# Substitutions in a minibinder against a phage gp6-like head-tail connector protein

The surface this binder covers is made of a helical patch and the C-terminal tail beside it. It offers proline, leucine and aromatic side chains for packing, along with a charged arginine and glutamate. It belongs to the target, a phage gp6-like head-tail connector protein from Alphaproteobacteria.

Target sequence: MVTLEDVKAHCRVLPEDTDFDLELQNALDAAVDHLNSIDVGMTVDPLPPALKHAALMLAAHFFENKEAVTEGQLTVVPLGVSRLIAPYREFNL

Starting minibinder, 64 residues: SNLDGVTADFKNELEEVKAEGGEKVAKEVEKLFKQVDKAKSDEERKKVLYEIRDKLANYMLAQQ

Structure prediction before any mutation:
Amino acid sequence: MVTLEDVKAHCRVLPEDTDFDLELQNALDAAVDHLNSIDVGMTVDPLPPALKHAALMLAAHFFENKEAVTEGQLTVVPLGVSRLIAPYREFNL
Amino acid sequence: SNLDGVTADFKNELEEVKAEGGEKVAKEVEKLFKQVDKAKSDEERKKVLYEIRDKLANYMLAQQ
């Protein structure tokens, strides 16, 4: 399971600093939803460390890139995320 | 079969691991592929393939 607290720690936001809680939670929800949409097993308990880290990297990516507005260019998934999830995309049954 | 496709995909990832200098994990995965070749049932093959999956993923995590 990946929590808002996990995302805050990953992004180096103090627990008591709530200014970005909504934005970080929205980014986390989007990251988990994306990984679920490509069927890598985000509902598995315990969540494999590689998938947890991939979700955190992707959430941080979404949080950072929504502030860097461009002319609607496609958001590129970080290469580290793709590598971490590849074994789970290839074998999830 | 689906398991044959998974095996081929993991072999491709093993080649990437070798190319970037991951020799320790590569040796471990090659040893496991020998067990895949010796497996007597699909259940046994799946079990070994799960081990390979975890080793590859843990290697990728360590590279982060």
């Amino acid at each position: 399971m990946v929590t808002l607290e996990d995302v805050k720690a990953h992004c180096r936001v103090l627990p008591e600093d709530t200014d970005f809680d909504l934005e970080l939670q929205n980014a986390l929800d989007a990251a988990v939803d994306h990984l679920n949409s490509i069927d890598v097993g985000m509902t598995v308990d315990p969540l494999p460390p590689a998938l947890k880290h991939a979700a955190l990297m992707l959430a941080a990516h979404f949080f950072e890139n929504k502030e860097a507005v461009t002319e609607g260019q496609l958001t590129v998934v970080p290469l580290g995320v793709s590598r971490l999830i590849a074994p789970y995309r290839e074998f999830n049954l | 079969s689906n398991l044959d496709g998974v095996t081929a995909d993991f072999k491709n990832e093993l080649e990437e691991v070798k190319a970037e200098g991951g020799e320790k994990v590569a040796k471990e995965v090659e040893k496991l592929f020998k067990q895949v070749d010796k497996a007597k049932s699909d259940e046994e093959r799946k079990k070994v393939l799960y081990e390979i999956r975890d080793k590859l993923a843990n290697y990728m995590l360590a590279q982060q």

All structures and binding changes described here are computed predictions, not experimental observations.

At the start, binder Leu3, Val6 and Phe10 in helix 1 and Lys46, Leu49 and Tyr50 in helix 3 gather around Phe91 of the target's tail. Further along helix 3, Arg53, Ala57, Met60 and Leu61 meet the target's helical patch. Each variant below alters the binder, starting from the best design so far.

## Tyr50→Ala + Ala57→Leu

The Tyr50→Ala + Ala57→Leu change is predicted to hurt binding severely. Binder Tyr50 originally lies against target Phe91 and Leu93 and hydrogen-bonds to the latter's backbone, while Ala57 meets target Pro87 and Tyr88. The variant cannot be placed reliably on the target. Lost aromatic packing, crowding by leucine, or both could be responsible, and the starting design stays.

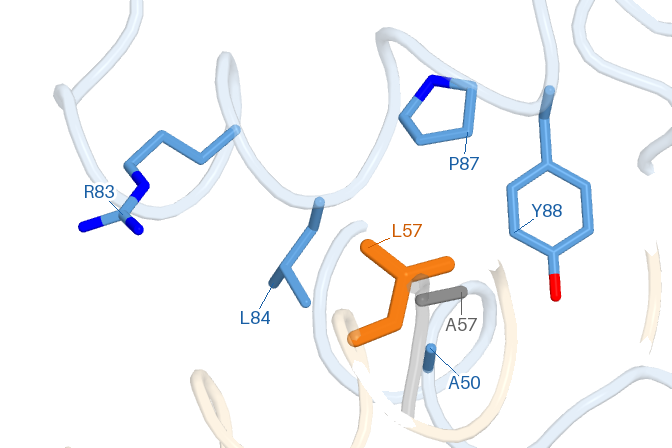
Ala57→Leu is shown with the old side chain in gray, the new one in orange, and target residues including Pro87 and Tyr88 in blue. Each close-up shows one of several predicted models, with close polar atoms joined by dashes; the text follows the consensus of the predictions, so the two can differ.

## Asp9→Glu + Met60→Tyr

In the model, the Asp9→Glu + Met60→Tyr variant looks like a better binder than the best design so far. Binder position 9 remains an acid close to target Glu90. Met60 touches only target Arg83, whereas Tyr60 also reaches target Leu84 and Pro87. The ring's broader coverage is a plausible benefit, although this pair alone cannot assign the credit. Both substitutions are carried forward.

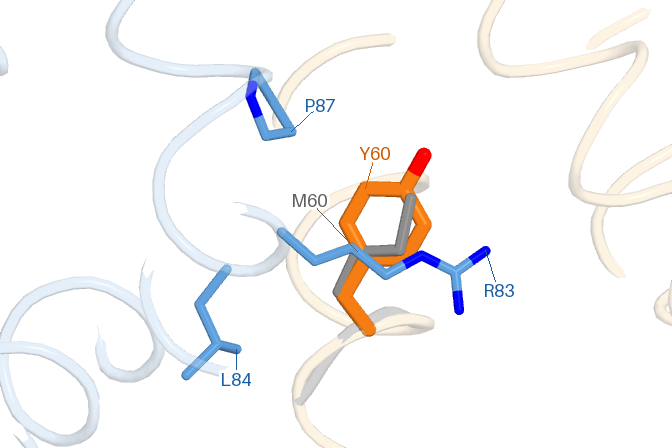
Met60→Tyr is shown beside target Arg83, Leu84 and Pro87.

## Leu61→Ser

The binder carrying Leu61→Ser is expected to fall far short of the best design so far. Leu61, near the end of binder helix 3, rests against target Pro49, His53 and Leu84. With serine, no dependable binding arrangement emerges, probably because a short polar side chain cannot replace that hydrophobic packing.

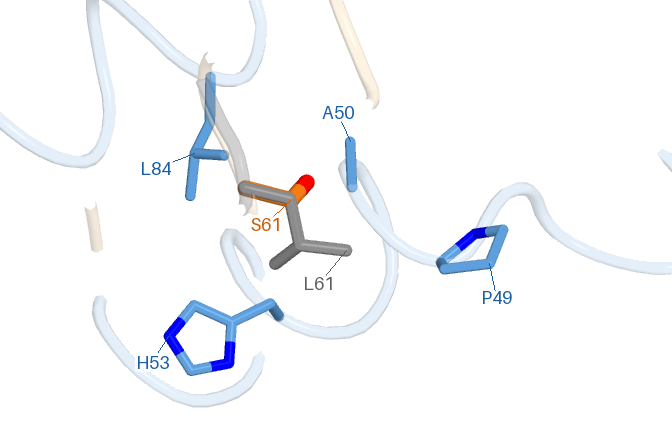
Leu61→Ser is overlaid on the earlier design's pose, near target Pro49, His53 and Leu84.

## Lys46→Val + Tyr60→Glu

Modeling suggests that, upon Lys46→Val + Tyr60→Glu, the binder loses much of its affinity. Before the change, Lys46 contacts target Phe91 and Leu93, and Tyr60 covers target Arg83, Leu84 and Pro87. The new complex is too uncertain to interpret. Valine has less reach and glutamate has no ring, so either could cost packing.

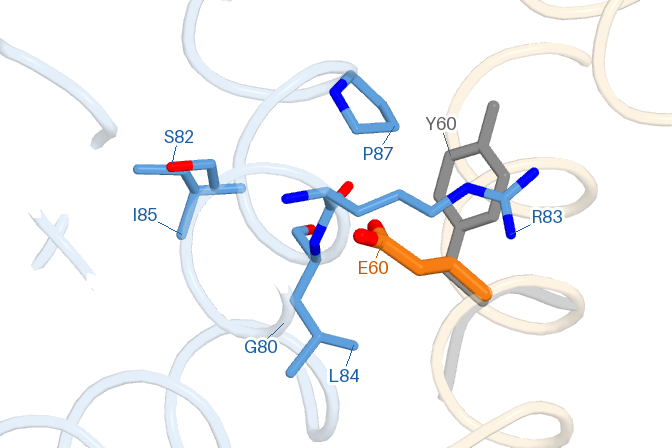
Tyr60→Glu is superimposed on the earlier pose, beside target Arg83, Leu84 and Pro87.

## Glu20→Asp + Tyr50→Arg

The Glu20→Asp + Tyr50→Arg change greatly weakens predicted binding. In binder helix 1, Asp20 preserves the salt bridge that glutamate makes with target Arg83. Position 50 trades tyrosine's contact with target Phe91 for an arginine contact with target Leu93. Losing aromatic packing may be the cost, though the shorter acid could also contribute.

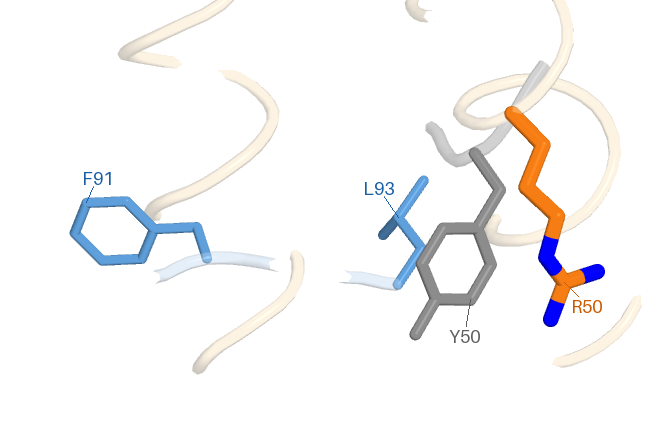
Tyr50→Arg appears with target Phe91 and Leu93.

## Glu20→Trp + Ala57→Leu

The Glu20→Trp + Ala57→Leu variant is modeled as a far worse binder than the best design so far. It has no well-defined position on the target. Tryptophan cannot reproduce Glu20's salt bridge to target Arg83, and leucine adds bulk where Ala57 meets target Pro87 and Tyr88. The two effects cannot be separated here.

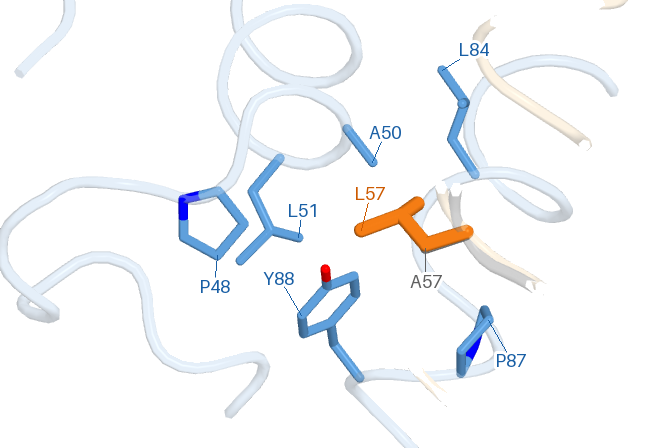
Ala57→Leu is overlaid on the earlier pose, among target Ala50, Leu84, Pro87 and Tyr88.

## Tyr60→Asn

The binder carrying Tyr60→Asn underperforms the best design so far in predicted binding. Asn60 still touches target Arg83 and Leu84 and hydrogen-bonds to that arginine's side chain and backbone. Binder Glu16 also gains a salt bridge to the same arginine. Position 60 no longer reaches target Pro87, however, and the new polar contacts apparently do not make up for the ring.

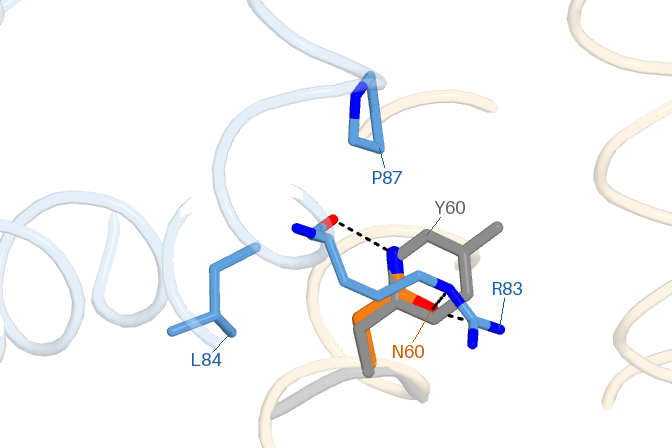
Tyr60→Asn is shown against target Arg83, Leu84 and Pro87.

## Ala57→Val

Modeling suggests that affinity drops sharply upon Ala57→Val. Valine keeps alanine's partners, target Pro87 and Tyr88, but contacts disappear elsewhere: binder Lys46 leaves target Leu93, Tyr60 leaves target Leu84, and Leu61 leaves target Pro49. The branched side chain may act as a wedge that keeps helix 3 from seating fully.

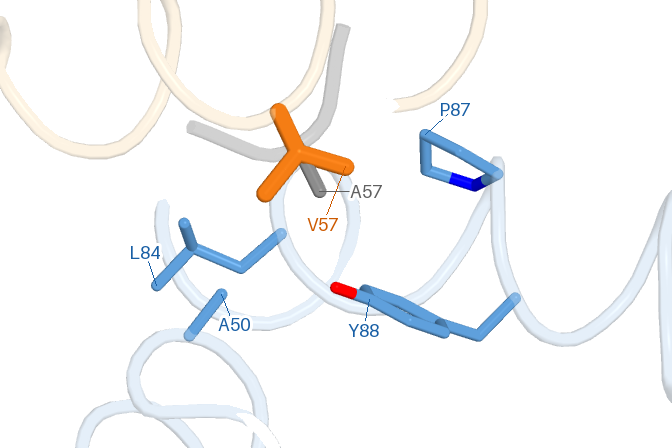
Ala57→Val appears among target Ala50, Leu84, Pro87 and Tyr88.

## Glu20→Tyr + Tyr60→Phe

The Glu20→Tyr + Tyr60→Phe change is computed to hurt binding badly. No trustworthy complex results. Phenylalanine retains the ring that Tyr60 lays over target Arg83, Leu84 and Pro87, while tyrosine at binder position 20 removes the charge paired with that arginine. The lost salt bridge is a reasonable suspect, but a role for the missing hydroxyl cannot be excluded.

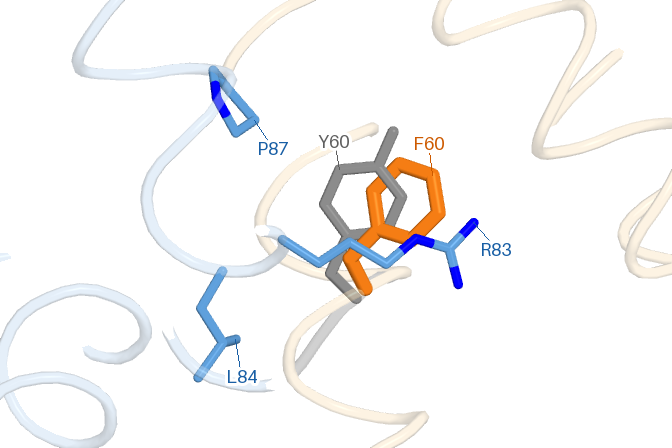
Tyr60→Phe is placed on the earlier pose, beside target Arg83, Leu84 and Pro87.

## Glu9→Arg

The Glu9→Arg variant looks, by prediction, like a better binder than the best design so far. Binder Glu9 holds a negative charge against target Glu90. Arginine maintains the packing and adds both a salt bridge to that glutamate and a hydrogen bond to its backbone. Turning repulsion into attraction likely explains the gain, and Arg9 is carried forward with Tyr60.

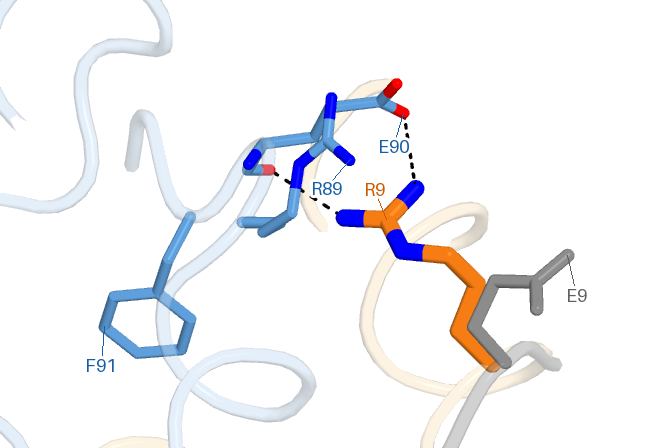
Glu9→Arg is shown with target Arg89, Glu90 and Phe91.

## Tyr60→Lys

The binder carrying Tyr60→Lys is predicted to trail the best design so far by a wide margin. Lysine touches target Arg83 and Pro87 but gives up Leu84, and its positive charge probably repels the arginine. Binder Arg9 also loses its salt bridge, and Tyr50 parts from target Leu93. New contacts, from binder Leu61 to target Ala50 and binder Gln63 to target Arg83, seem unable to compensate.

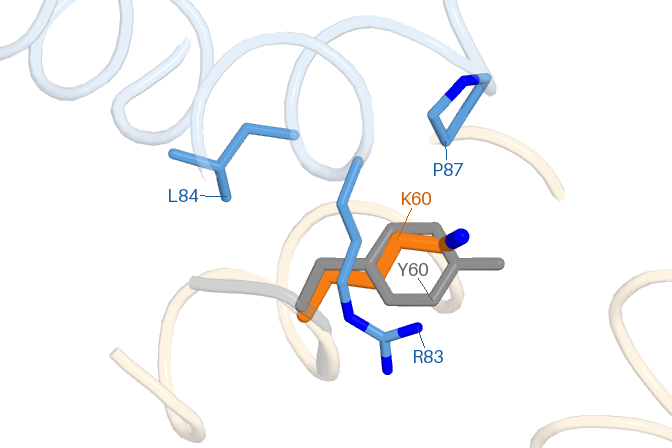
Tyr60→Lys appears beside target Arg83, Leu84 and Pro87.

## Tyr60→Met

Modeling suggests that, upon Tyr60→Met, the binder loses affinity. The restored methionine contacts target Arg83 and Leu84 but misses Pro87. Although binder Arg9 picks up target Ala86 and Arg89, the start of helix 1 loses contacts with target Asn92 and Leu93. This reversion isolates position 60 and supports the view that tyrosine contributes to the earlier paired gain.

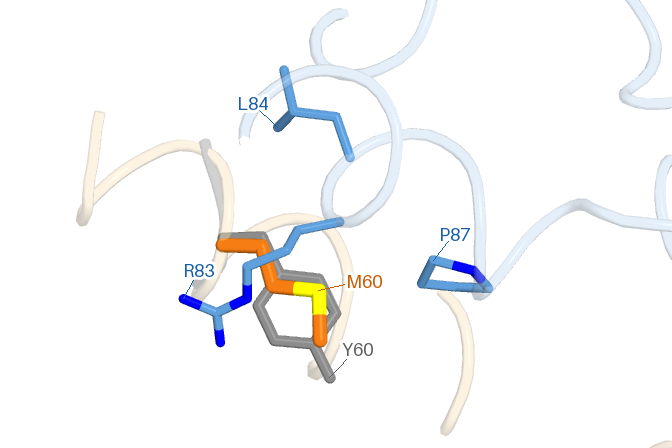
Tyr60→Met is drawn with target Arg83, Leu84 and Pro87.

## Leu3→Phe + Phe10→Val

The Leu3→Phe + Phe10→Val change is expected to hurt binding. Binder position 3 touches target Leu93 either way, whereas the smaller Val10 retains target Phe91 but loses Pro87. Binder Arg9's salt bridge also disappears, while Asp54 gains a hydrogen bond to target Tyr88. Reduced packing at position 10 is a plausible cause, though neither substitution is tested alone.

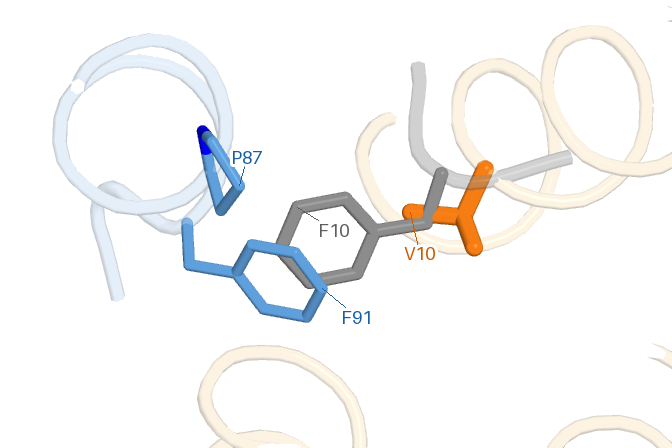
Phe10→Val is shown near target Pro87 and Phe91.

## Ala57→Val with Arg9 present

The Ala57→Val variant, now built on the Arg9 design, looks in the model like a much worse binder than the best design so far. Valine again preserves contact with target Pro87 and Tyr88. This time binder Leu3 and Val6 leave target Leu93, Asn2 moves its hydrogen bond from target Asn92 to Glu90, and Arg9 gains target Ala86 and Arg89. In both backgrounds, extra bulk at position 57 seems to disturb distant contacts.

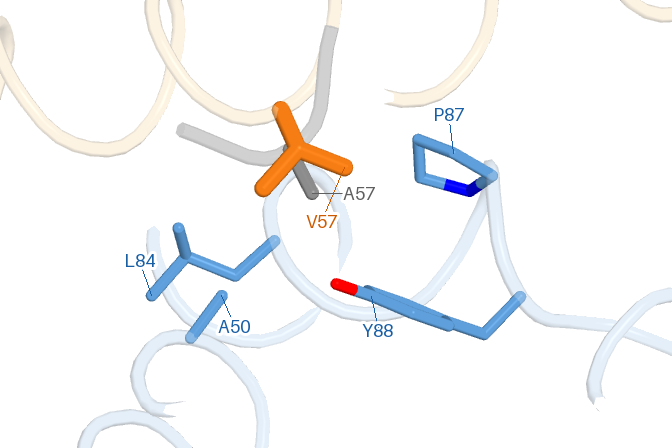
Ala57→Val is drawn amid target Ala50, Leu84, Pro87 and Tyr88.

## Asp54→Leu

The binder carrying Asp54→Leu underperforms the best design so far in computed binding. Asp54, in binder helix 3, only grazes target Tyr88, and leucine finds no consistent partner. Binder Val6 and Leu49 lose target Leu93, and Arg9 loses its hydrogen bond to the target backbone. The local contacts do not explain these distant losses.

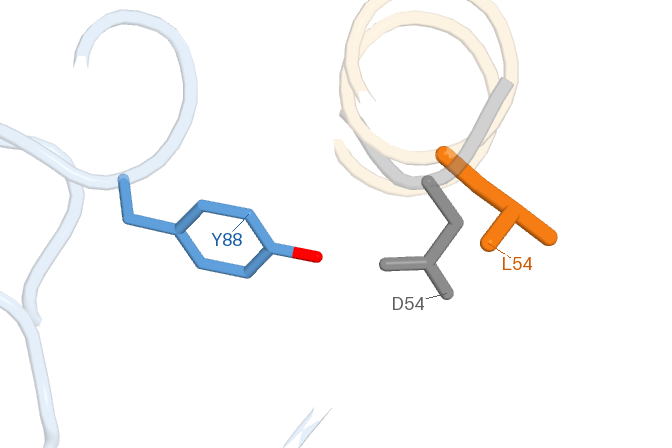
Asp54→Leu appears with target Tyr88.

## Arg53→Asn + Leu56→Asp

Modeling suggests a large loss of affinity upon Arg53→Asn + Leu56→Asp. In binder helix 3, Arg53 stretches across target Pro87, Tyr88 and Phe91, while Leu56 just brushes that proline. The variant's placement is unresolved. Asparagine may be too short to cover this surface, and aspartate may put charge in an unsuitable, nonpolar setting.

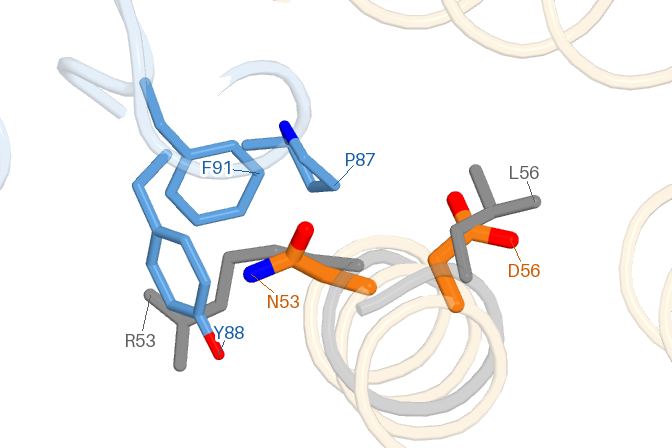
Arg53→Asn + Leu56→Asp is overlaid on the earlier pose, near target Pro87, Tyr88 and Phe91.

## Leu3→Gly + Ala57→Glu

The Leu3→Gly + Ala57→Glu change strongly impairs predicted binding. The model does not settle on a convincing complex. Glycine removes the binder side chain that meets target Leu93 and may loosen helix 1, while glutamate brings bulk and charge to alanine's place against target Pro87 and Tyr88. Either could be damaging.

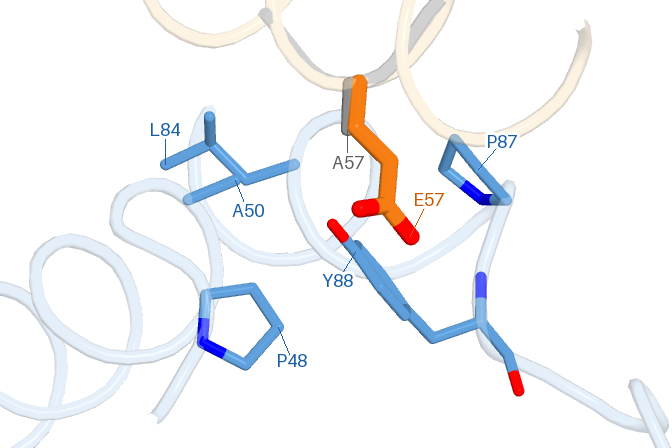
Ala57→Glu is superimposed on the earlier pose, among target Ala50, Leu84, Pro87 and Tyr88.

## Leu49→Met + Arg53→Tyr

The Leu49→Met + Arg53→Tyr variant is predicted to be a far worse binder than the best design so far. Binder Leu49 normally contacts target Phe91 and Leu93, and Arg53 spans target Pro87, Tyr88 and Phe91. The replacements' contacts cannot be assigned with confidence. A rigid ring may fit poorly where flexible arginine lies, though methionine could also upset the packing.

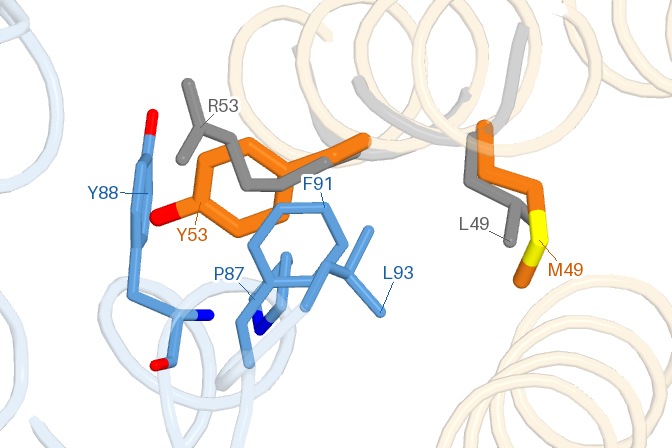
Leu49→Met + Arg53→Tyr is placed on the earlier pose, with target Pro87, Tyr88, Phe91 and Leu93.

## Leu61→Ala

The binder carrying Leu61→Ala is expected to bind far less well than the best design so far. Like serine, alanine leaves the binding geometry uncertain. Because alanine is nonpolar and favors helices, the shared problem is probably size: neither replacement has leucine's reach toward target Pro49, His53 and Leu84.

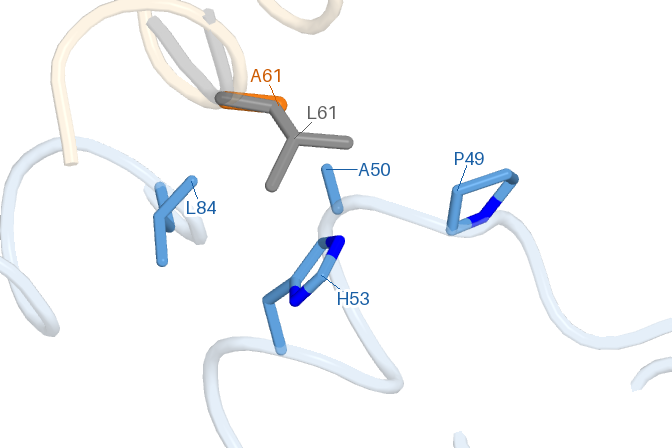
Leu61→Ala is shown beside target Pro49, Ala50, His53 and Leu84.

## The final design and what the target favors

The best design overall differs from the start by Asp9→Arg + Met60→Tyr. It is predicted to bind far better, and its interface is modeled with confidence.

Final sequence: SNLDGVTARFKNELEEVKAEGGEKVAKEVEKLFKQVDKAKSDEERKKVLYEIRDKLANYYLAQQ

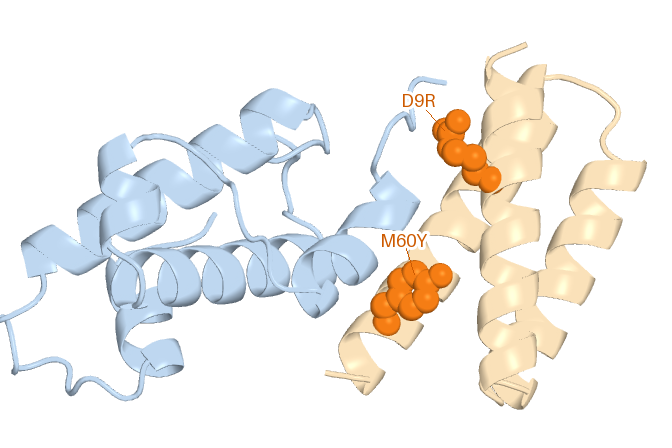
The whole final complex shows the target in pale blue and the binder in pale orange, with the substituted side chains, Arg9 and Tyr60, as orange spheres.

The clearest lessons come from single substitutions. The predictions favor arginine at binder position 9, complementing target Glu90, and tyrosine at 60, spreading over target Arg83, Leu84 and Pro87. They also favor a small alanine at 57, against target Pro87 and Tyr88, and a full-sized hydrophobic leucine at 61, against target Pro49, His53 and Leu84.

Paired substitutions argue, less directly, for keeping binder Phe10, Tyr50 and Arg53 around target Phe91, and binder Glu20 opposite target Arg83. The predictions disfavor added bulk at binder position 57, a shortened side chain at 61, leucine at the peripheral position 54, like charges facing target Arg83 or Glu90, and trading the ring at 60 for extra hydrogen bonds.